Side-chain replacements in an antibody Fv modelled against an Aphanomyces astaci protein

The target was the core-binding (CB) domain-containing protein from Aphanomyces astaci.

Target sequence: MAPATILQRQDTSLEDIIDSCLADSTKERYESGLRQIIKWIHVTGGTHLLKDDGTVDLRVFQYDNFVQFIVWVYQHTPVKVGTMSGYRAALRWYYKLEDVAMPVEYEI

Starting antibody Fv, numbered sequentially along each chain: VH: EVQLVQSGAEVKKPGSSVKVSCKASGYSFDYSVINWVRQAPGQGLEWMGEISLLFDKTFYAQKFQGRVTITADKSTSTAYMELSSLRSEDTAVYYCARRDSSVDNYGAMNYWGQGTTVTVSS VL: DIQMTQSPSSLSASVGDRVTITCRISENVDEYTAWYQQKPGKAPKLLIYAADNLADGVPSRFSGSGSGTDFTLTISSLQPEDFATYYCQHSYTLPKTFGQGTKLEIK

This is the structural model for those sequences.
Amino acid sequence: MAPATILQRQDTSLEDIIDSCLADSTKERYESGLRQIIKWIHVTGGTHLLKDDGTVDLRVFQYDNFVQFIVWVYQHTPVKVGTMSGYRAALRWYYKLEDVAMPVEYEI
Amino acid sequence: EVQLVQSGAEVKKPGSSVKVSCKASGYSFDYSVINWVRQAPGQGLEWMGEISLLFDKTFYAQKFQGRVTITADKSTSTAYMELSSLRSEDTAVYYCARRDSSVDNYGAMNYWGQGTTVTVSS
Amino acid sequence: DIQMTQSPSSLSASVGDRVTITCRISENVDEYTAWYQQKPGKAPKLLIYAADNLADGVPSRFSGSGSGTDFTLTISSLQPEDFATYYCQHSYTLPKTFGQGTKLEIK
């Protein structure tokens, strides 16, 4: 059984190229959304929500903190900064990346 | 604008406590982070701690842990710093400072009180 | 605690000189740094935030650069009002710490 011919051909299909471009664009949006959350943490003095390396500590960051962030964005930033669903998707990606179970409160 | 007005100068004996007030005006206090910074005569700036009004959290530099208490009263838009067990080396000017609420600020302190001189002498 | 070391600790310069003050930080702080100017008897004044952004009302002869662990404040053409003490500061984590200061004197 040598199905390695498909992998070893190194051919990149048009679909693989499109998926890679979409994945990179989506990843950039998620990273930008997380960066906005981290900036908010520093502005509001929420550094207890960060790990020592400056990333969000998902064991401390709760749904209530996410709601606080969204309210703050609505009150203090231009309309085009981002949406609740976009920021939720960024956090879902980050929970998966960190292998942490995402709290069910986010599904509401 | 934002204005931070501090309580007046104080002369204290060693072993006593001092409580400095910092009244904010011209901006929403409830999203503020109020920092306390001191400067001994001829010395540099020393961060003592802060209070985040959004999170109701205080943070203290290790050097002051156990001697400093930072509080705030949202109804009067006033922050307080109390330093206990005063010694002569606590003689300094004490500043309150806060930052602009802009995310682009990265927590820099662009609004400062006028300073409160605390002199500790026997 | 993150340690911040300014260089030089003092310097003498003439009006019109280009001055560079550096801040070396013991850990990576991304762009979470600020520079302050302080004149005797006055509260500090914010000059630069987020490593390289000029605060409102600060003359364009002031500039900041750097990221991570090495940061620089530059005054392109020194003016009489620029003789003061300068502090770097990080706000990446707590405690927020200041550099020891750089005293800039005439001559």

Every structure and effect on binding described here was a computed estimate, and none was measured.

We began in CDR-H3. With heavy-chain S102R, predicted binding weakened. The serine had only grazed target V43, and once arginine took its place, the model could no longer position the antibody with confidence. A long, charged side chain may have been hard to accommodate beside that hydrophobic residue, though there were no reliable new contacts to confirm this. The starting design remained our template, meaning the best design so far, on which the next variant was built.

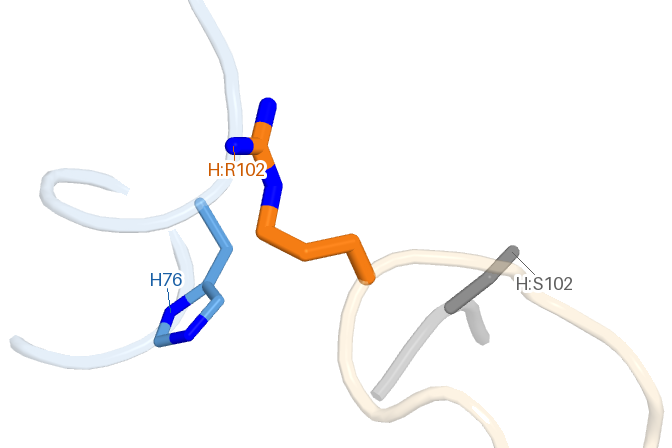
Heavy-chain S102R is shown near target H76, with the old side chain in gray, the new one in orange and the target's residues in blue. Dashes in these pictures mark polar contacts in a single prediction; the description keeps to bonds found in a majority of the models.

The likely effect of light-chain L94T was that binding became neither stronger nor weaker. In CDR-L3, the leucine had rested against target T47, whereas the shorter, more polar threonine made no consistent contact with the target. Since the contact could be given up at no evident cost, it probably contributed little. The template kept its leucine.

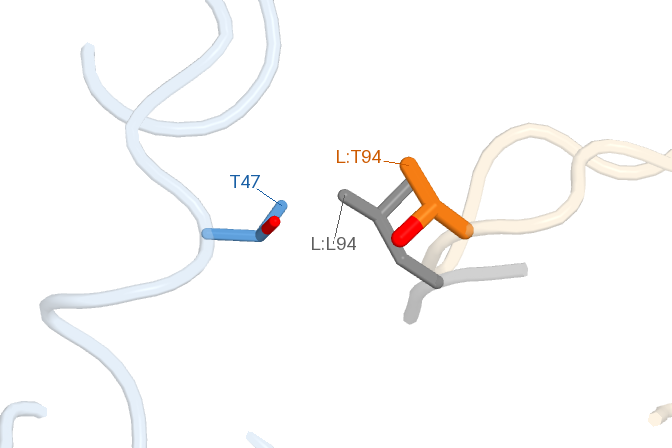
Light-chain L94T is shown with target T47.

Then came heavy-chain V103L: a far better binder, by prediction. The valine, in CDR-H3, had lain against target K39, V43 and W72. Leucine kept K39 and W72 but exchanged V43 for W40. It is one carbon longer than valine and branches farther from the backbone, so it plausibly reached deeper into the hydrophobic surface formed by the tryptophans and the aliphatic stem of the lysine. This variant became the template.

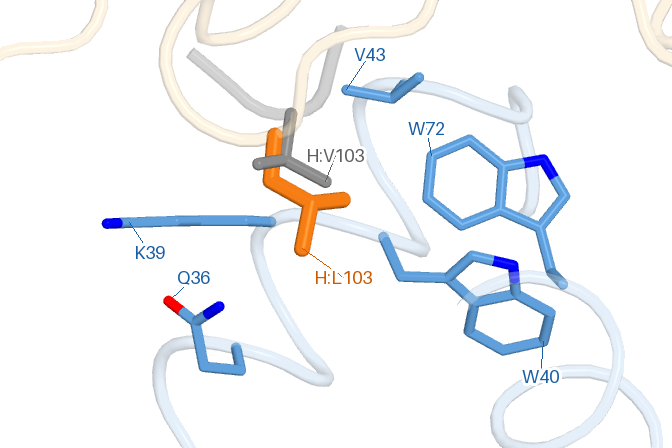
Heavy-chain V103L is shown among target Q36, K39, W40, V43 and W72.

After heavy-chain V33I and light-chain Y32N together, modelled binding was far worse than that of the template. Heavy-chain V33 in CDR-H1 had sat against target T44, and light-chain Y32 in CDR-L1 against target H42. The variant yielded no trustworthy arrangement of the complex. Isoleucine might have crowded a snug site, or asparagine might have been a poor substitute for an aromatic ring beside the histidine, but we could not separate the two effects. Neither replacement was kept.

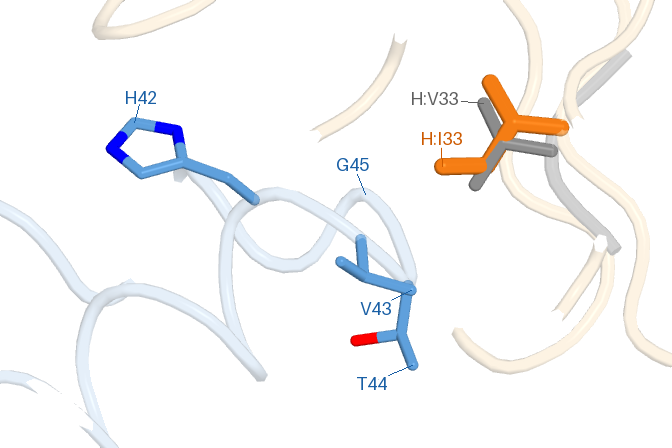
Heavy-chain V33I is shown with target H42, V43, T44 and G45.

The variant combining heavy-chain F55N and L103V showed greatly reduced predicted binding to the target. Heavy-chain F55, in CDR-H2, had covered a broad patch made of target W40, T44, G45, G46, H48, L49 and Q68, while heavy-chain L103 had lain against target K39, W40 and W72. With both replaced, the docking became uncertain. A small polar amide seemed unlikely to cover what the phenyl ring had covered. However, returning to valine also undid the earlier large gain, so the loss could not be assigned to asparagine. The template stood.

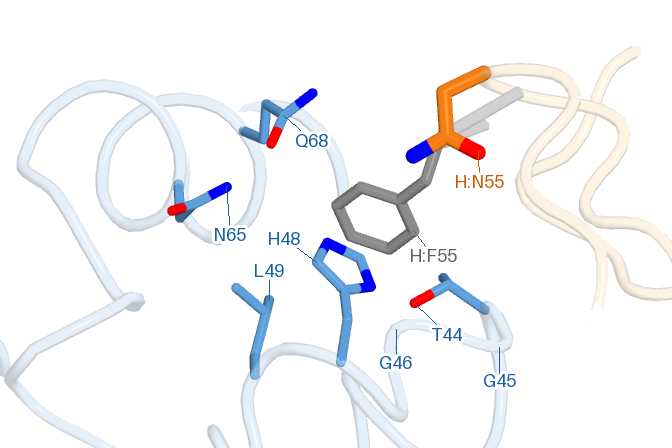
Heavy-chain F55N, with the variant laid onto the earlier design's pose, is shown with target T44, G45, G46, H48, L49, N65 and Q68.

For heavy-chain K57Q, the computed verdict was a probable impairment. Both lysine and glutamine at this CDR-H2 position leaned on target H48, and the variant even gained a hydrogen bond elsewhere, from heavy-chain Y106 to target K39. The contacts therefore did not explain the decline. The lysine's length or positive charge may have mattered, and it stayed in the template.

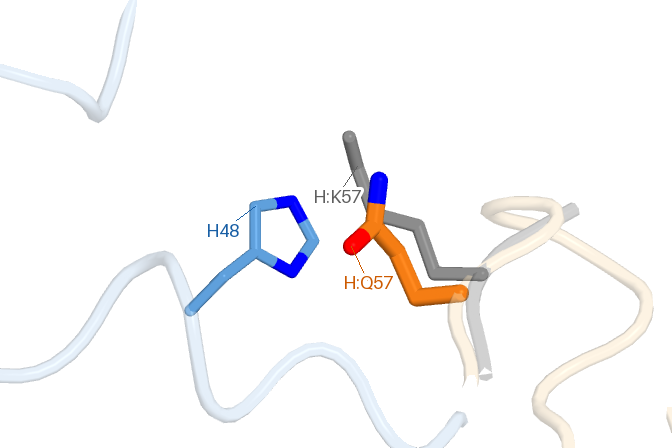
Heavy-chain K57Q is shown beside target H48.

With heavy-chain S52D, predicted binding weakened sharply. This CDR-H2 serine had formed a hydrogen bond to the backbone of target T44 and fitted against G45, in a short loop between helical stretches. With aspartate, no dependable binding geometry emerged. A serine hydroxyl can donate a hydrogen bond to a backbone carbonyl, whereas a charged aspartate cannot, and a carboxylate is also costly to remove from water. The site therefore appeared to favor a small, neutral donor, and the serine was retained.

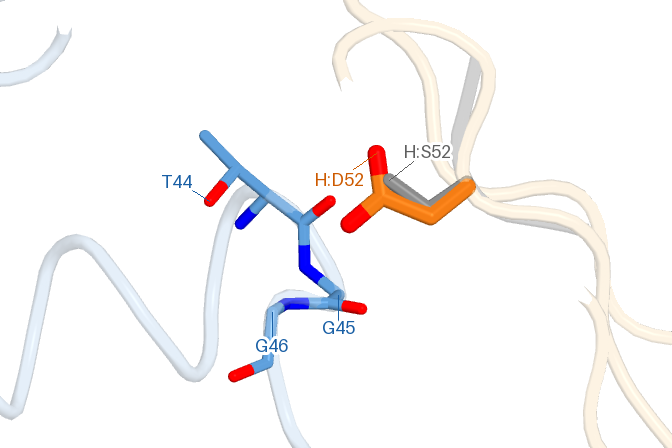
Heavy-chain S52D, with the variant laid onto the earlier design's pose, is shown with target T44, G45 and G46.

The likely effect of heavy-chain R99L was that binding got stronger. The arginine, in CDR-H3, had made a hydrogen bond to the backbone of target H42. Leucine gave up that bond and settled against target V43 instead. One reasonable reading was that the bond had not repaid the cost of holding a flexible, charged group at the interface, while leucine offered the valine a matching nonpolar surface. This variant became the template, now carrying heavy-chain L99 and L103.

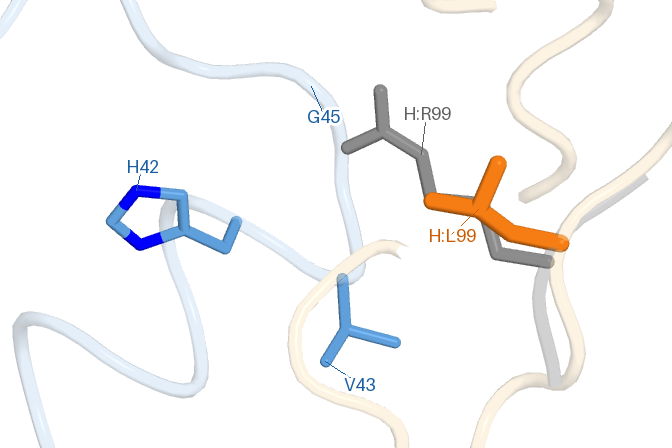
Heavy-chain R99L is shown with target H42, V43 and G45.

Next, heavy-chain F55E with heavy-chain Y106L: a much worse binder in the model. Glutamate at position 55 still touched target G46 and H48 but lost the phenylalanine's contacts with W40, T44, G45 and L49. Leucine at position 106, in CDR-H3, lay against target K39 as the tyrosine had, and heavy-chain Y31 picked up some packing with target Q75. The shrunken footprint, with a charge placed by a largely nonpolar patch, made glutamate the natural suspect, although this pair did not isolate it. Both replacements were discarded.

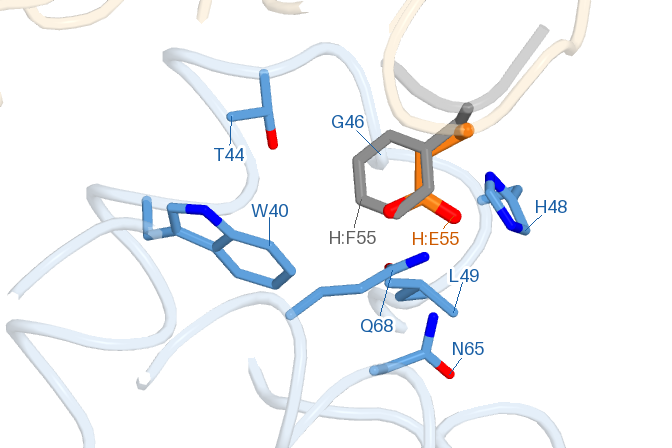
Heavy-chain F55E is shown with target W40, T44, G46, H48, L49, N65 and Q68.

Predicted binding after heavy-chain Y106D was worse than that of the template. The tyrosine had lain along target K39, and the aspartate formed a salt bridge with that same lysine. Pairing opposite charges looks attractive, but both groups must shed some water to do it, and the net return at a protein surface is often small. Here the ring's cover of the lysine side chain was apparently worth more. Tyrosine remained in place.

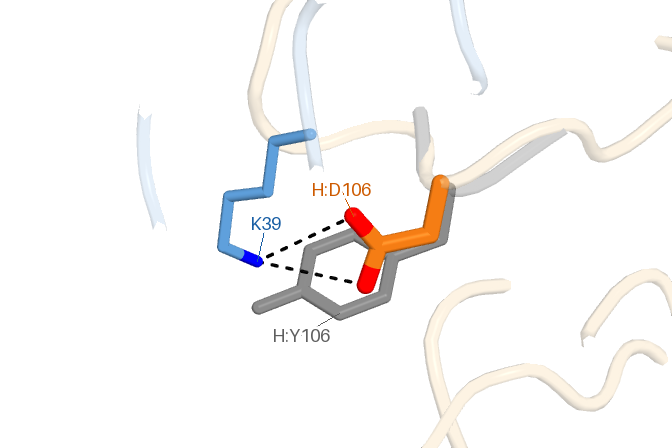
Heavy-chain Y106D is shown beside target K39.

The variant with heavy-chain S101T and light-chain Y92F showed improved predicted binding to the target. In CDR-H3, the serine had only brushed target V43 and W72, and threonine did the same while also just reaching H76. In CDR-L3, phenylalanine preserved the tyrosine's packing on target D53 and G54, along with the hydrogen bond from its own backbone to target H42, but lost the hydrogen bond to the backbone of D53. That bond was evidently dispensable in this combination. The contacts gave no clear reason for the gain, and neither replacement could take the credit alone. Both entered the template.

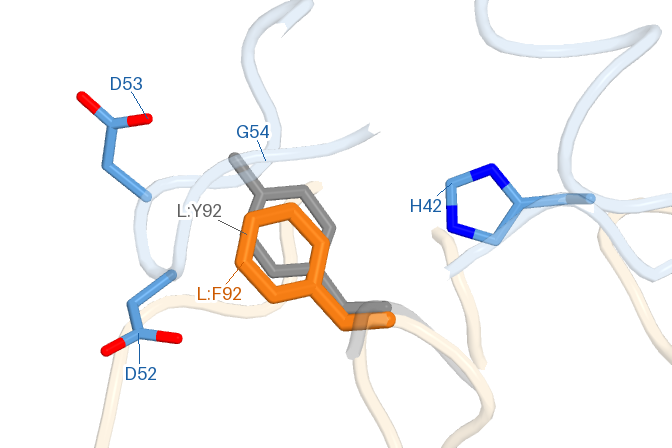
Light-chain Y92F is shown with target H42, D52, D53 and G54.

For light-chain T93K, the computed verdict was a probable wash. The CDR-L3 threonine had made only glancing contact with target T47 and D52. Lysine formed a salt bridge with D52, while elsewhere heavy-chain V33 lost contact with target G45. The charge pair may have been worth little, or its benefit may have been offset by the lost packing. The template was unchanged.

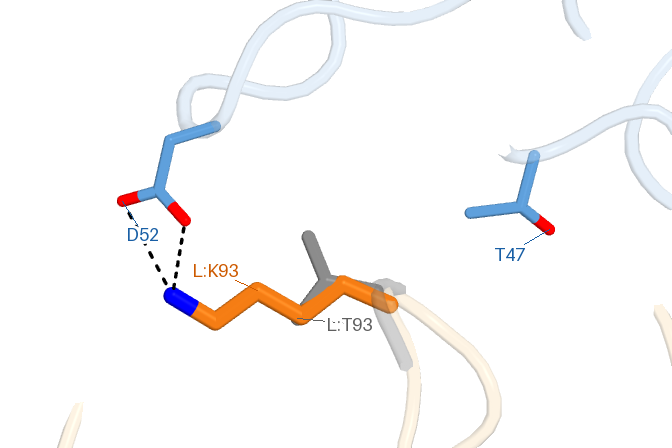
Light-chain T93K is shown with target T47 and D52.

With heavy-chain Y31R, modelled binding held steady. The CDR-H1 tyrosine had rested on target W72 and H76 and formed a hydrogen bond to Q75. Arginine kept the W72 contact and the bond to Q75 but lost H76, and heavy-chain V33 again came away from target G45. The flat guanidinium group can both lie against a ring and donate hydrogen bonds, which may be why it could stand in for tyrosine. With no gain, it was not adopted.

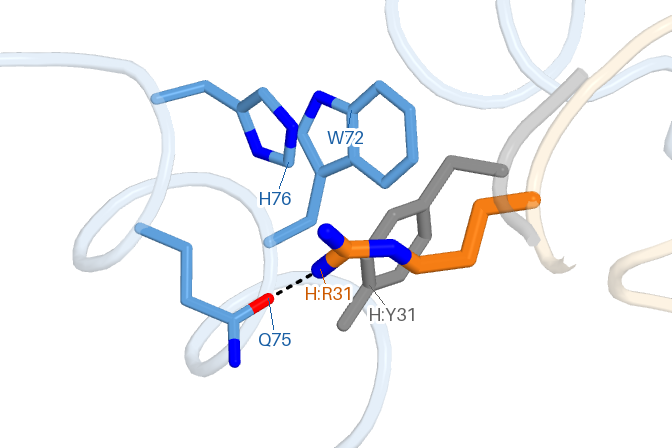
Heavy-chain Y31R is shown with target W72, Q75 and H76.

The likely effect of heavy-chain L54Y was to leave binding about where it was. In CDR-H2, the leucine had contacted target W40 and T44. Tyrosine kept these, extended to Q68 and W72, and formed a hydrogen bond to the backbone of Q68. Meanwhile, heavy-chain Y31 lost its packing on target W72 and H76 and its bond to Q75. The two tyrosines seemed to compete for the space around W72, so that the gains of one were cancelled by the losses of the other. The template kept leucine.

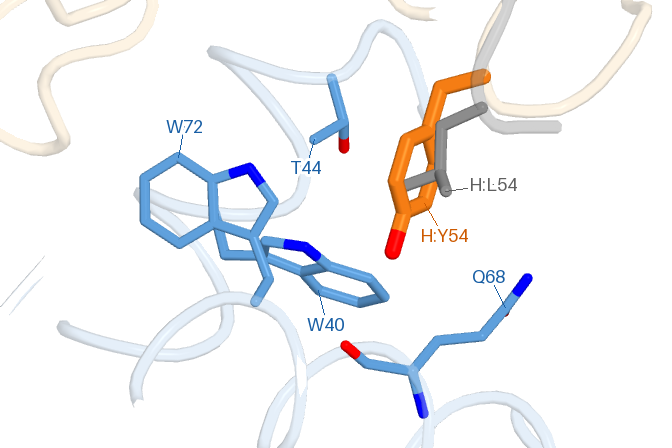
Heavy-chain L54Y is shown with target W40, T44, Q68 and W72.

Then light-chain Y32E: a far worse binder, as computed. The tyrosine had packed against target H42, and glutamate still touched that histidine and even added a hydrogen bond to it. Around it, however, the interface loosened. Light-chain F92 lost its backbone hydrogen bond to target H42, heavy-chain N105 lost contact with target V43, and heavy-chain V33 with target G45. The ring probably helped seat both chains on this helix, a reading consistent with the poor result of the earlier pair containing light-chain Y32N. The replacement was rejected.

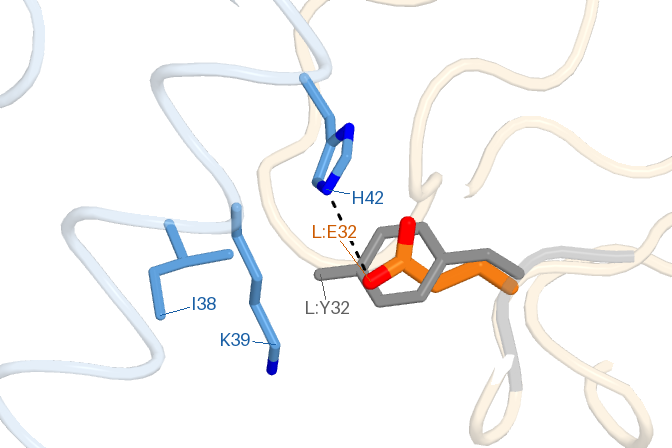
Light-chain Y32E is shown with target I38, K39 and H42.

The best design overall thus carried heavy-chain R99L, S101T and V103L together with light-chain Y92F. It was predicted to bind far better than the starting antibody, with moderate confidence in the modelled interface.

Final sequence: VH: EVQLVQSGAEVKKPGSSVKVSCKASGYSFDYSVINWVRQAPGQGLEWMGEISLLFDKTFYAQKFQGRVTITADKSTSTAYMELSSLRSEDTAVYYCARLDTSLDNYGAMNYWGQGTTVTVSS VL: DIQMTQSPSSLSASVGDRVTITCRISENVDEYTAWYQQKPGKAPKLLIYAADNLADGVPSRFSGSGSGTDFTLTISSLQPEDFATYYCQHSFTLPKTFGQGTKLEIK

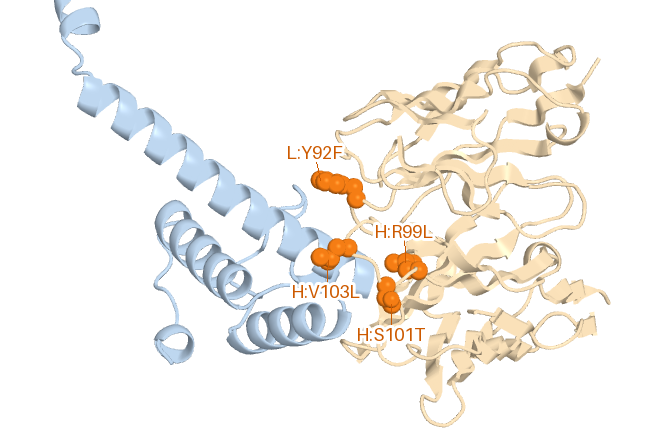
The whole final complex is shown with the target in pale blue, the binder in pale orange and the side chains that differ from the start as orange spheres.

What, then, did this target want from a binder? Above all, the predictions favored nonpolar cover of the helix bearing target K39, W40 and V43, and of nearby W72, supplied by leucines at heavy-chain 103 and 99. They favored tyrosine at heavy-chain 106 against target K39 and at light-chain 32 against target H42, a small hydrogen-bond donor at heavy-chain 52 for the target T44 backbone, and lysine over glutamine at heavy-chain 57. Phenylalanine at heavy-chain 55 spanned the patch from target W40 to L49 and looked worth preserving, although it was only replaced in pairs. Heavy-chain T101 and light-chain F92 were favored jointly.

Heavy-chain 31 and 54 and light-chain 93 and 94 each tolerated the alternative tried. The predictions argued against acidic side chains at heavy-chain 52 and 106, light-chain 32 and probably heavy-chain 55, and against arginine at heavy-chain 102. A new salt bridge or hydrogen bond was never enough by itself to improve predicted binding, and the clearest gains came from well-fitted hydrophobic side chains.